# Fitting a minibinder to signal peptidase I

The binder covers a loop-rich surface of signal peptidase I from Acaryochloridaceae, where nonpolar patches lie among polar side chains and exposed backbone. The structures and binding effects described here, however plausible, are computed rather than measured.

Target sequence: MLKKSFFFSTKVGWREATKTVGLSLLLAFGIRSFVAEARFIPSGSMEPTLQIHDRLIIDKVTYQFNSPQRGDIIVFRPPQALRQHVDRQDAPLSMDTIIKRVIGIPGDQLELKDGAVYRNQVKIREQYVAHKAKTSVQVCPPSLSKSFLGLPQVVPADHYLVLGDNRLNSYDGRCWGLVSRSDLLGRAVFRYWPVHRIGNLE

Starting binder, 86 residues: MRRRYRPYYYYDADDAIRYAYLRRYYRRTGRFPSPSLLRRLFNMNDADLRYYRYLQRRLRDPYEIFYRLLYFRQYGEPAPPYLPPP

The two are predicted to dock like this:
């Protein structure tokens, strides 16, 4: 065994390896902040797709290059209409971020009819909605008196209509309107906790 | 100051909306919302409404009552005592 020569190389190699690992970890943490985010689910508005205490990976890169598509689960900052409703005197409960499903993209005409969503005059199939849950503006609180989807709406450029999968227990675009692209933070792509629910999101 | 207490209500926009409604209701009327109103507007079940009556007997601050009620509705358990009222 080349003890003396190997010892010198091992000693130097270990210090360089430690620095490399340390630097790689620092870069990974920095890159992680731009690329992905872990997020805890605090509410039932996306049930059954997302359960309370689910932990998700949020993709923060895709929407830098691509637009949200129908069916995406997105994370976004509260829209201006919602922020105006929840003033500072009420807002020790100031909201950080919201998670909902994209139902309408720019150019889509959306209408609520007979408890269902019609997109471009066609009833859409929504397998992620619990059986027999009706979709209506009646879930919206009285304080949001301008129920957005009380009438048919066309989604303008750079805006998205979102709904919670738990249609009877979600305050979403039916109530406070559209999400601007400038408020998007990312796409929920993967559940990593709890162990028995690990997997891709629908 | 660190924002260690944010996770419970800062993560749920829907409860922020519910809380804002309850605060405004109390400010306008001077009265607590009825159990039937809470059942209709917030889908509160019998357990939620029993807890509401319990809170009304124990606490005097309506805003703390509303916060702890909404937490119980969401999680099915009382809010931790160290979690400050909004």
């Amino acid at each position: 065994m080349l003890k003396k020569s190997f010892f010198f190389s091992t000693k130097v190699g270990w210090r360089e390896a430690t620095k490399t690992v340390g630097l790689s970890l620092l870069l990974a943490f920095g890159i992680r902040s731009f690329v992905a985010e872990a997020r805890f689910i605090p509410s039932g508005s996306m049930e059954p797709t997302l359960q309370i205490h689910d932990r998700l990976i949020i993709d923060k890169v895709t929407y830098q290059f691509n637009s949200p598509q129908r069916g995406d689960i997105i994370v976004f900052r509260p829209p201006q209409a919602l922020r105006q409703h929840v003033d500072r005197q009420d807002a020790p409960l100031s909201m950080d971020t919201i998670i909902k499903r994209v139902i309408g993209i720019p150019g889509d005409q959306l209408e609520l009819k007979d408890g269902a969503v019609y997109r471009n005059q066609v009833k859409i199939r929504e397998q992620y909605v619990a059986h027999k849950a009706k979709t209506s503006v009646q879930v919206c609180p009285p304080s949001l008196s301008k129920s957005f989807l009380g009438l048919p709406q066309v989604v303008p450029a750079d805006h998205y209509l979102v709904l919670g999968d738990n249609r009877l227990n979600s305050y979403d675009g039916r109530c406070w309107g559209l999400v601007s692209r400038s408020d998007l933070l990312g796409r929920a792509v993967f559940r990593y906790w709890p162990v028995h629910r690990i997997g891709n999101l629908e | 100051m660190r924002r260690r207490y944010r996770p419970y209500y800062y993560y749920d926009a829907d409860d922020a909306i519910r809380y804002a409604y309850l605060r405004r209701y109390y400010r306008r009327t001077g009265r607590f919302p009825s159990p039937s109103l809470l059942r209709r507007l917030f889908n509160m079940n019998d357990a939620d409404l029993r807890y509401y009556r319990y809170l009304q007997r124990r606490l005097r601050d309506p805003y703390e009552i509303f916060y702890r009620l909404l937490y119980f509705r969401q999680y099915g358990e009382p809010a931790p005592p160290y979690l400050p009222p909004p």

Each mutant is built on and compared with the working design, the best so far, which is initially the starting binder.

## 1. Positions 18, 41 and 75

Q: If we introduce lysine in place of Arg18, tyrosine in place of Leu41 and arginine in place of Tyr75, should we expect the binder to improve?

A: No, expect a decline. Binder Tyr41 spreads across the target's Cys140, Pro141 and Pro142. However, Lys18 loses arginine's hydrogen bond to target Asn169, and Arg75 gives up both packing and a hydrogen bond to the target's Pro42 backbone. These losses may outweigh the added contact.

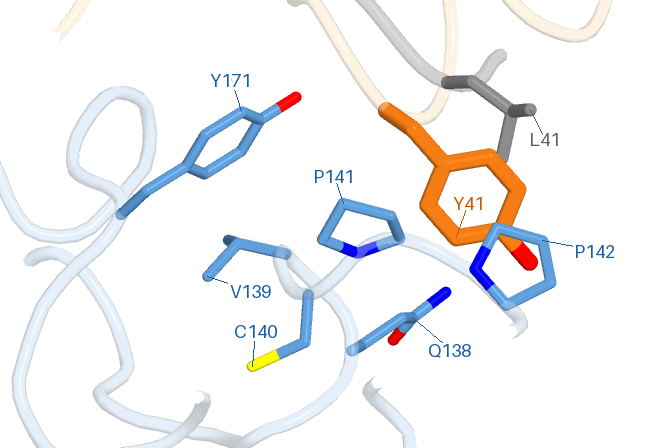
Tyrosine (orange) in place of Leu41 (gray), with target Cys140, Pro141, Pro142 and Tyr171 (blue). Here and below, any dashes link polar atoms that lie close in one sampled model; the text counts only contacts that most of the models share.

## 2. Positions 6 and 41

Q: With glutamine in place of Arg6 and phenylalanine in place of Leu41, does the binder gain or lose affinity?

A: Neither; predicted affinity is about the same, and the working design stays. Loop position 6 has no lasting target contact either way. In helix 2, Phe41 rests on target Pro142 as leucine does, adding a backbone hydrogen bond with target Tyr171 to no evident benefit.

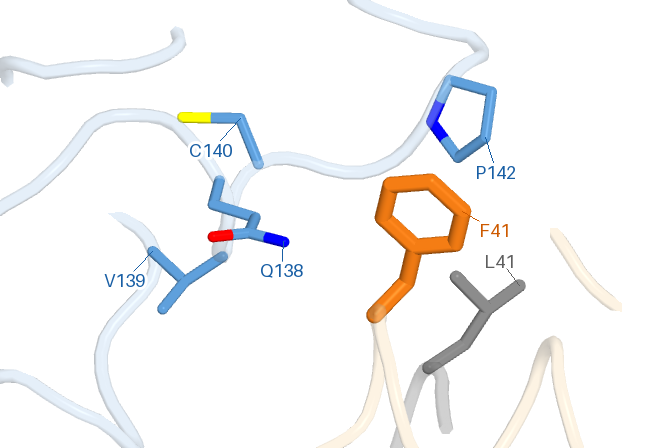
Phenylalanine in place of Leu41, with target Cys140 and Pro142.

## 3. Position 14

Q: Should tyrosine in place of the binder's Asp14 be considered a gain-of-binding substitution?

A: No, it is predicted to lose binding severely. Asp14, in helix 1, forms a salt bridge with target Lys100 and a hydrogen bond to the target's Tyr171 backbone. The mutant cannot be placed reliably, perhaps because a bulky, neutral ring suits this polar site poorly.

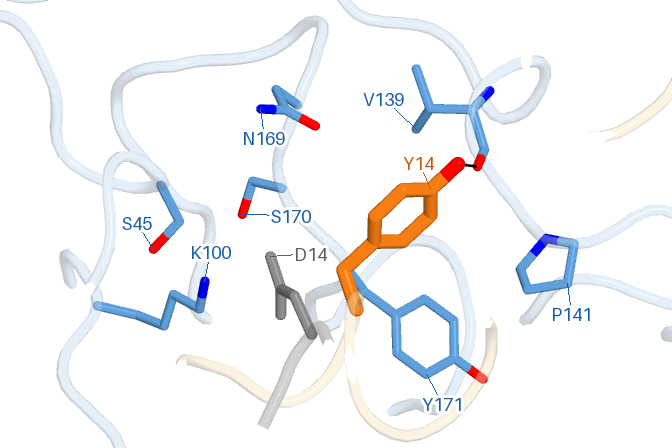
Tyrosine in place of Asp14, with target Lys100 and Tyr171.

## 4. Positions 41 and 74

Q: How should a binder with tyrosine in place of Leu41 and lysine in place of Gln74 rank against the working design?

A: Above it in predicted binding, so both substitutions carry forward. Tyr41 covers target Pro141 as well as Pro142 and makes a backbone hydrogen bond with target Tyr171. In helix 4, Lys74 takes over from Tyr75 in bonding to the target's Pro42 backbone. Aromatic rings generally pack well against proline, but neither substitution is tested alone.

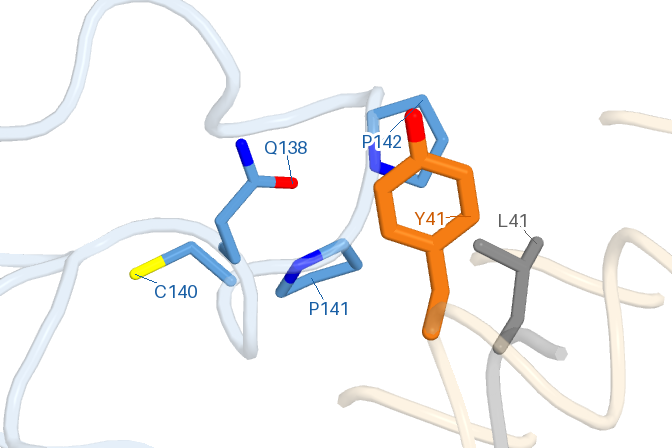
Tyrosine in place of Leu41, with target Pro141 and Pro142.

## 5. Positions 27 and 73

Q: What would you expect from a binder with glutamine in place of Arg27 and tyrosine in place of Arg73?

A: Expect weaker binding, likely. Position 27 loses only a faint touch on target Gln89, and Tyr73 keeps the hydrogen bond to target Asn169. The contacts do not explain the decline.

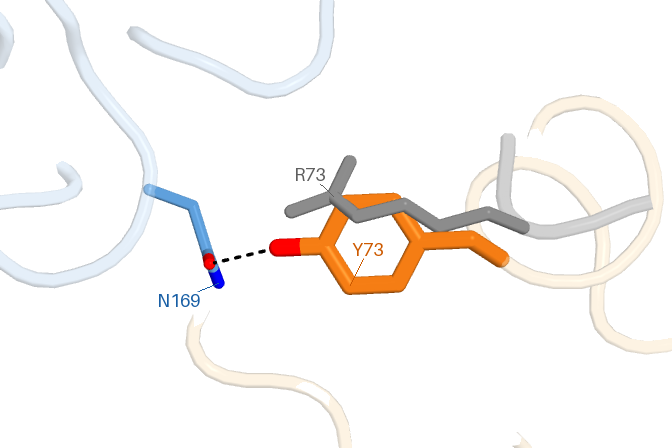
Tyrosine in place of Arg73, with target Asn169.

## 6. Positions 18 and 27

Q: If we introduce tyrosine in place of Arg18 and aspartate in place of Arg27, should the binder improve?

A: No, expect a steep decline, with no trustworthy bound structure. Arg18 hydrogen-bonds to target Asn169 and lies against target Tyr171, a double role that rigid tyrosine may not fill. The charge reversal at position 27 could also contribute.

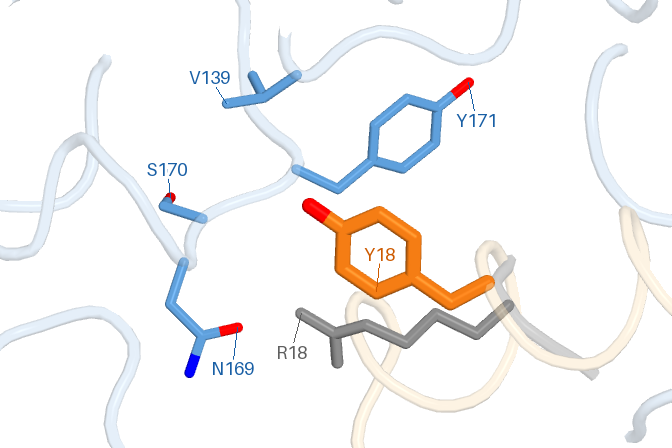
Tyrosine in place of Arg18, with target Asn169 and Tyr171.

## 7. Position 73

Q: Does the binder gain or lose affinity with histidine in place of Arg73?

A: Neither; modelled affinity is roughly conserved, and the substitution is not kept. The hydrogen bond to target Asn169 fades to a glancing contact, while binder Tyr75 picks up target His53. Arginine appears dispensable here.

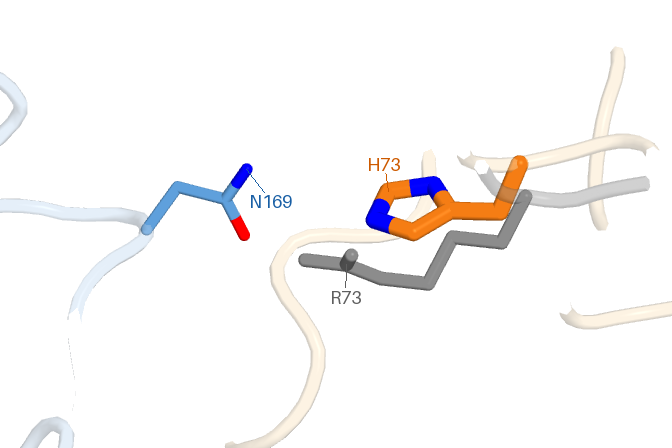
Histidine in place of Arg73, with target Asn169.

## 8. Positions 40 and 74

Q: Is a binder with tryptophan in place of both Arg40 and Lys74 a gain-of-binding mutant?

A: No, predicted binding falls sharply, and no convincing complex emerges. Arg40 only grazes target Gln138, whereas Lys74 bonds to the target's Pro42 backbone and leans on its Ile52. Losing lysine seems the likelier cause, though the effects cannot be separated.

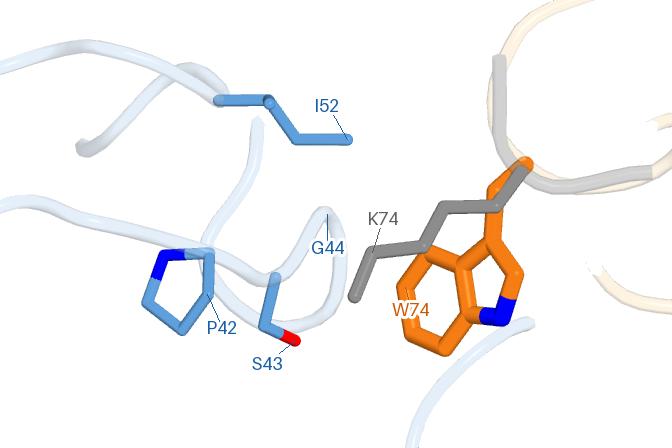
Tryptophan in place of Lys74, overlaid on the earlier design's pose, with target Pro42 and Ile52.

## 9. Positions 21 and 73

Q: Where should a binder with glutamate in place of Tyr21 and proline in place of Arg73 rank?

A: Below the working design, by prediction. Glu21 gains hydrogen bonds to target His85 and Ser143 but leaves target Pro142, and Pro73 loses the bond to target Asn169. Proline may also distort helix 4, where neighbouring Lys74 slips off target Ile52.

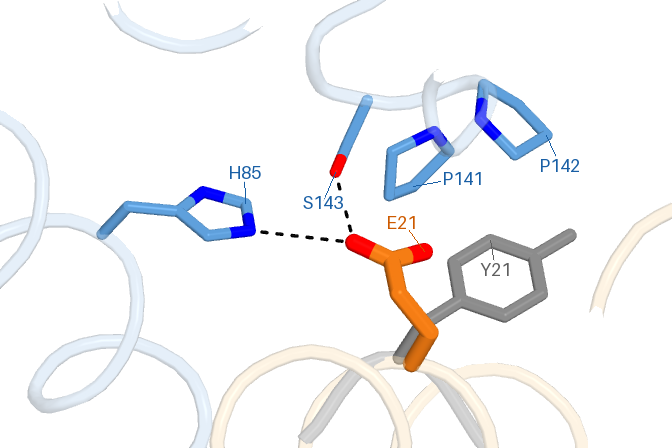
Glutamate in place of Tyr21, with target His85, Pro142 and Ser143.

## 10. Position 19

Q: What would you expect with alanine in place of the binder's Tyr19?

A: Expect roughly unchanged binding, so the working design stands. Packing against target Leu93 gives way to a slight brush with target Ala91, while binder Arg23 gains a hydrogen bond to the target's Asp90 backbone. The ring seems to contribute little.

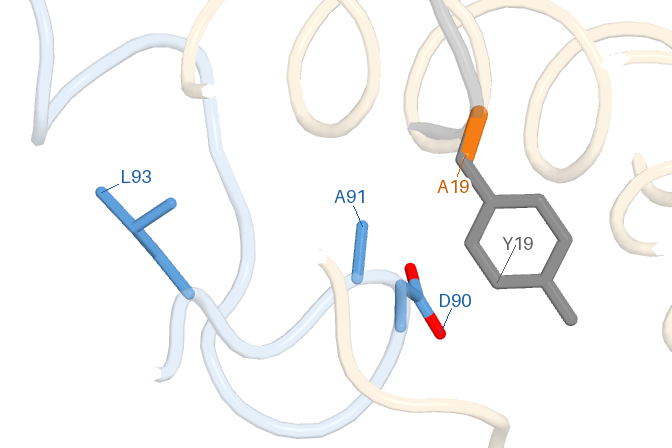
Alanine in place of Tyr19, with target Asp90, Ala91 and Leu93.

## 11. Positions 22, 43 and 73

Q: If we introduce tyrosine in place of Leu22, leucine in place of Asn43 and histidine in place of Arg73, should the binder improve?

A: Yes, improvement is expected, and all three join the working design. Loop residue Asn43 scarcely reaches the target, but leucine settles against its Val139, Asn169 and Tyr171. Position 22 makes no stable contact, and His73, which here bonds to target Asn169, changes little alone in mutant 7. Leucine's nonpolar packing is therefore a plausible but unproven explanation.

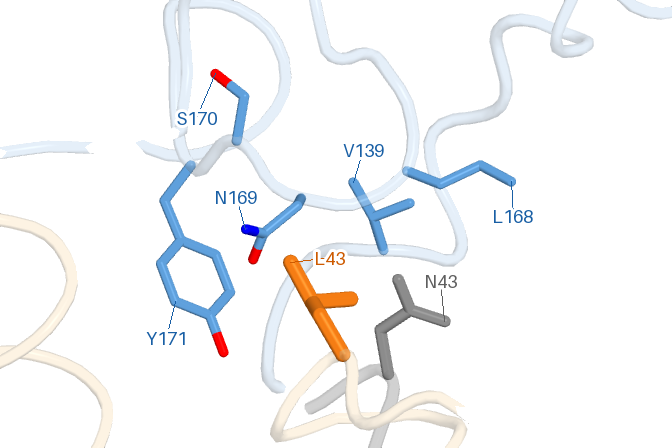
Leucine in place of Asn43, with target Val139, Asn169 and Tyr171.

## 12. Position 74

Q: Does the binder gain or lose affinity with leucine in place of Lys74?

A: It loses a great deal of predicted affinity. Leucine touches target Ser43 and Ile52, but its side chain cannot hydrogen-bond to the target's Pro42 backbone. That backbone seems to need a partner, a role Tyr75 fills in the starting binder, where position 74 is glutamine.

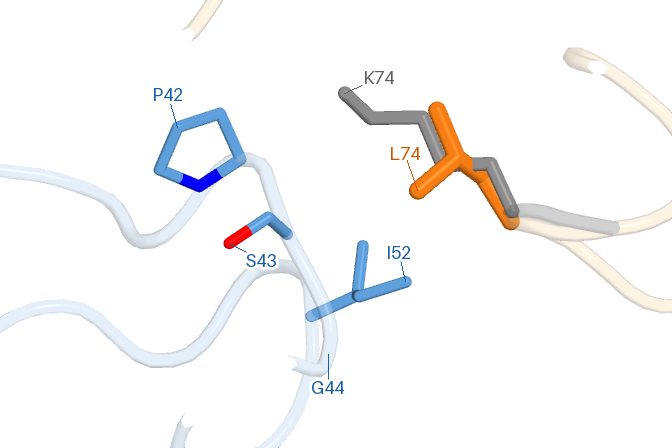
Leucine in place of Lys74, with target Pro42, Ser43 and Ile52.

## 13. Position 20

Q: Should serine in place of the binder's Ala20 be considered a gain-of-binding substitution?

A: Yes, it is predicted to gain binding and is kept. Alanine, in helix 1, only skims target Gln89 and Asp90. Serine nestles against target Val86 and hydrogen-bonds to the target's Asp90 and the backbone of its Asp87. A small hydroxyl probably satisfies this polar loop without crowding it.

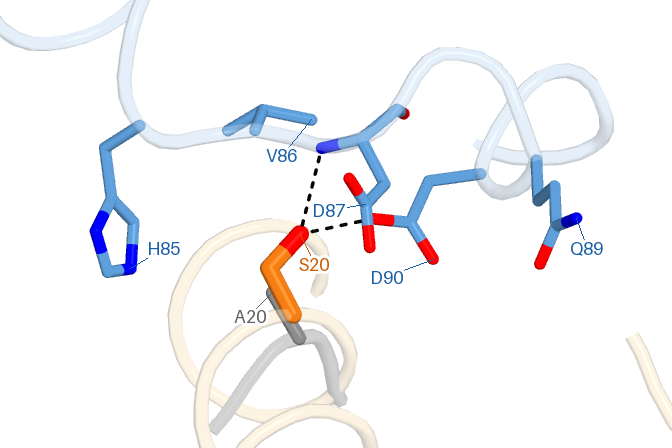
Serine in place of Ala20, with target Val86, Asp87 and Asp90.

## 14. Positions 14, 24 and 27

Q: How should a binder with isoleucine in place of Asp14, asparagine in place of Arg24 and histidine in place of Arg27 rank?

A: Far below the working design in predicted binding, with no dependable placement. Beforehand, Asp14 rests on target Tyr171, Arg24 hydrogen-bonds to target His85, and Arg27 has no regular partner. A nonpolar residue at 14 or a shorter reach at 24 could be responsible.

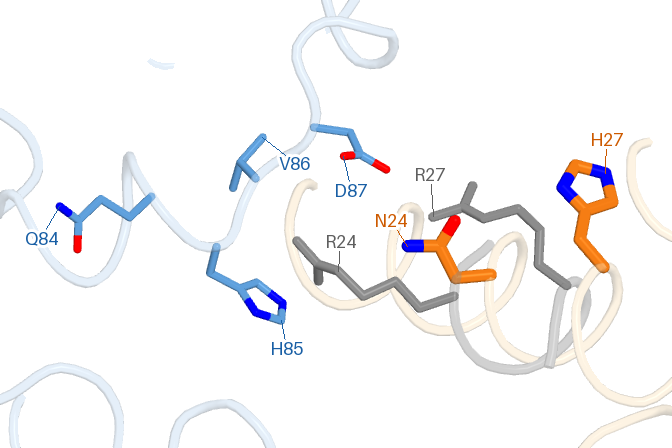
Asparagine in place of Arg24 and histidine in place of Arg27, overlaid on the earlier design's pose, with target Gln84 through Asp87.

## 15. Positions 14, 21 and 75

Q: What would you expect from a binder with leucine in place of both Asp14 and Tyr21, and isoleucine in place of Tyr75?

A: Expect much weaker binding; the bound arrangement is uncertain. The mutant removes the rings covering target Pro141, Pro142, Ile52 and His53. It also replaces Asp14, as the similarly poor mutants 3 and 14 do. The working design no longer shows the salt bridge to target Lys100, so aspartate's compact shape may matter alongside its charge.

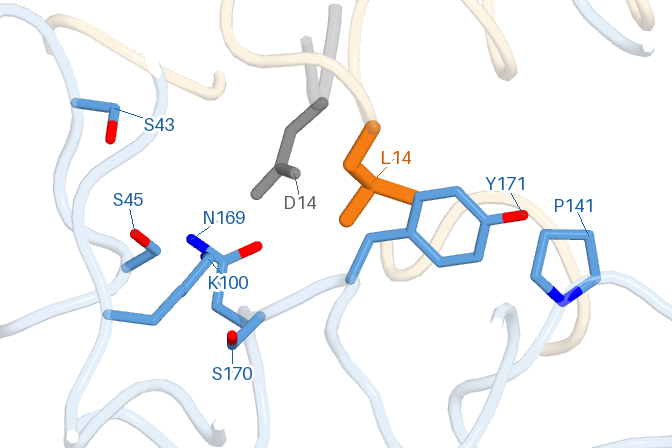
Leucine in place of Asp14, with target Lys100 and Tyr171.

## What this target wants

The best design is mutant 13, predicted to bind far better than the start. It carries Ser20, Tyr22, Tyr41, Leu43, His73 and Lys74.

Final sequence: MRRRYRPYYYYDADDAIRYSYYRRYYRRTGRFPSPSLLRRYFLMNDADLRYYRYLQRRLRDPYEIFYRLLYFHKYGEPAPPYLPPP

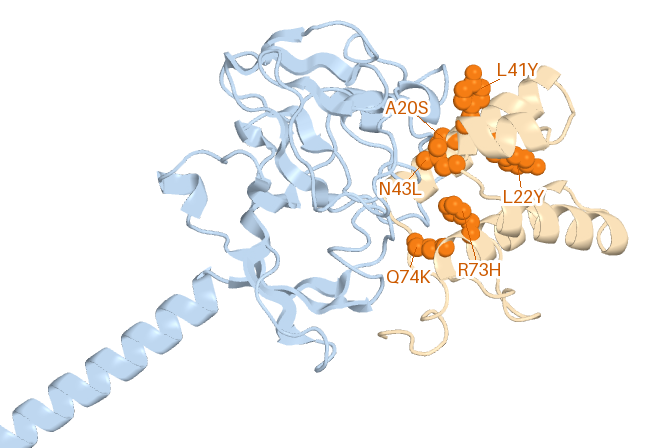
The final complex, with the target pale blue, the binder pale orange and side chains that differ from the start as orange spheres.

Along binder helix 1, the predictions favor a compact aspartate at 14 beside target Tyr171 and a small hydrogen-bonding residue at 20 near target Asp90. The best design also retains nonpolar Ile17, aromatic Tyr21, and arginines at 18, 23 and 24 that reach target Asn169, Asp90 and His85, respectively, though none is tested alone.

Elsewhere, they favor a hydrogen-bond donor such as lysine at 74 for the target's Pro42 backbone. Less certainly, they favor tyrosine at 41 over target Pro141 and Pro142, leucine at 43 against target Val139, and tyrosine at 75 beside target Ile52. Alanine at 19 and histidine at 73 appear tolerated. The predictions argue most strongly against bulky or nonpolar replacements at binder positions 14 and 74.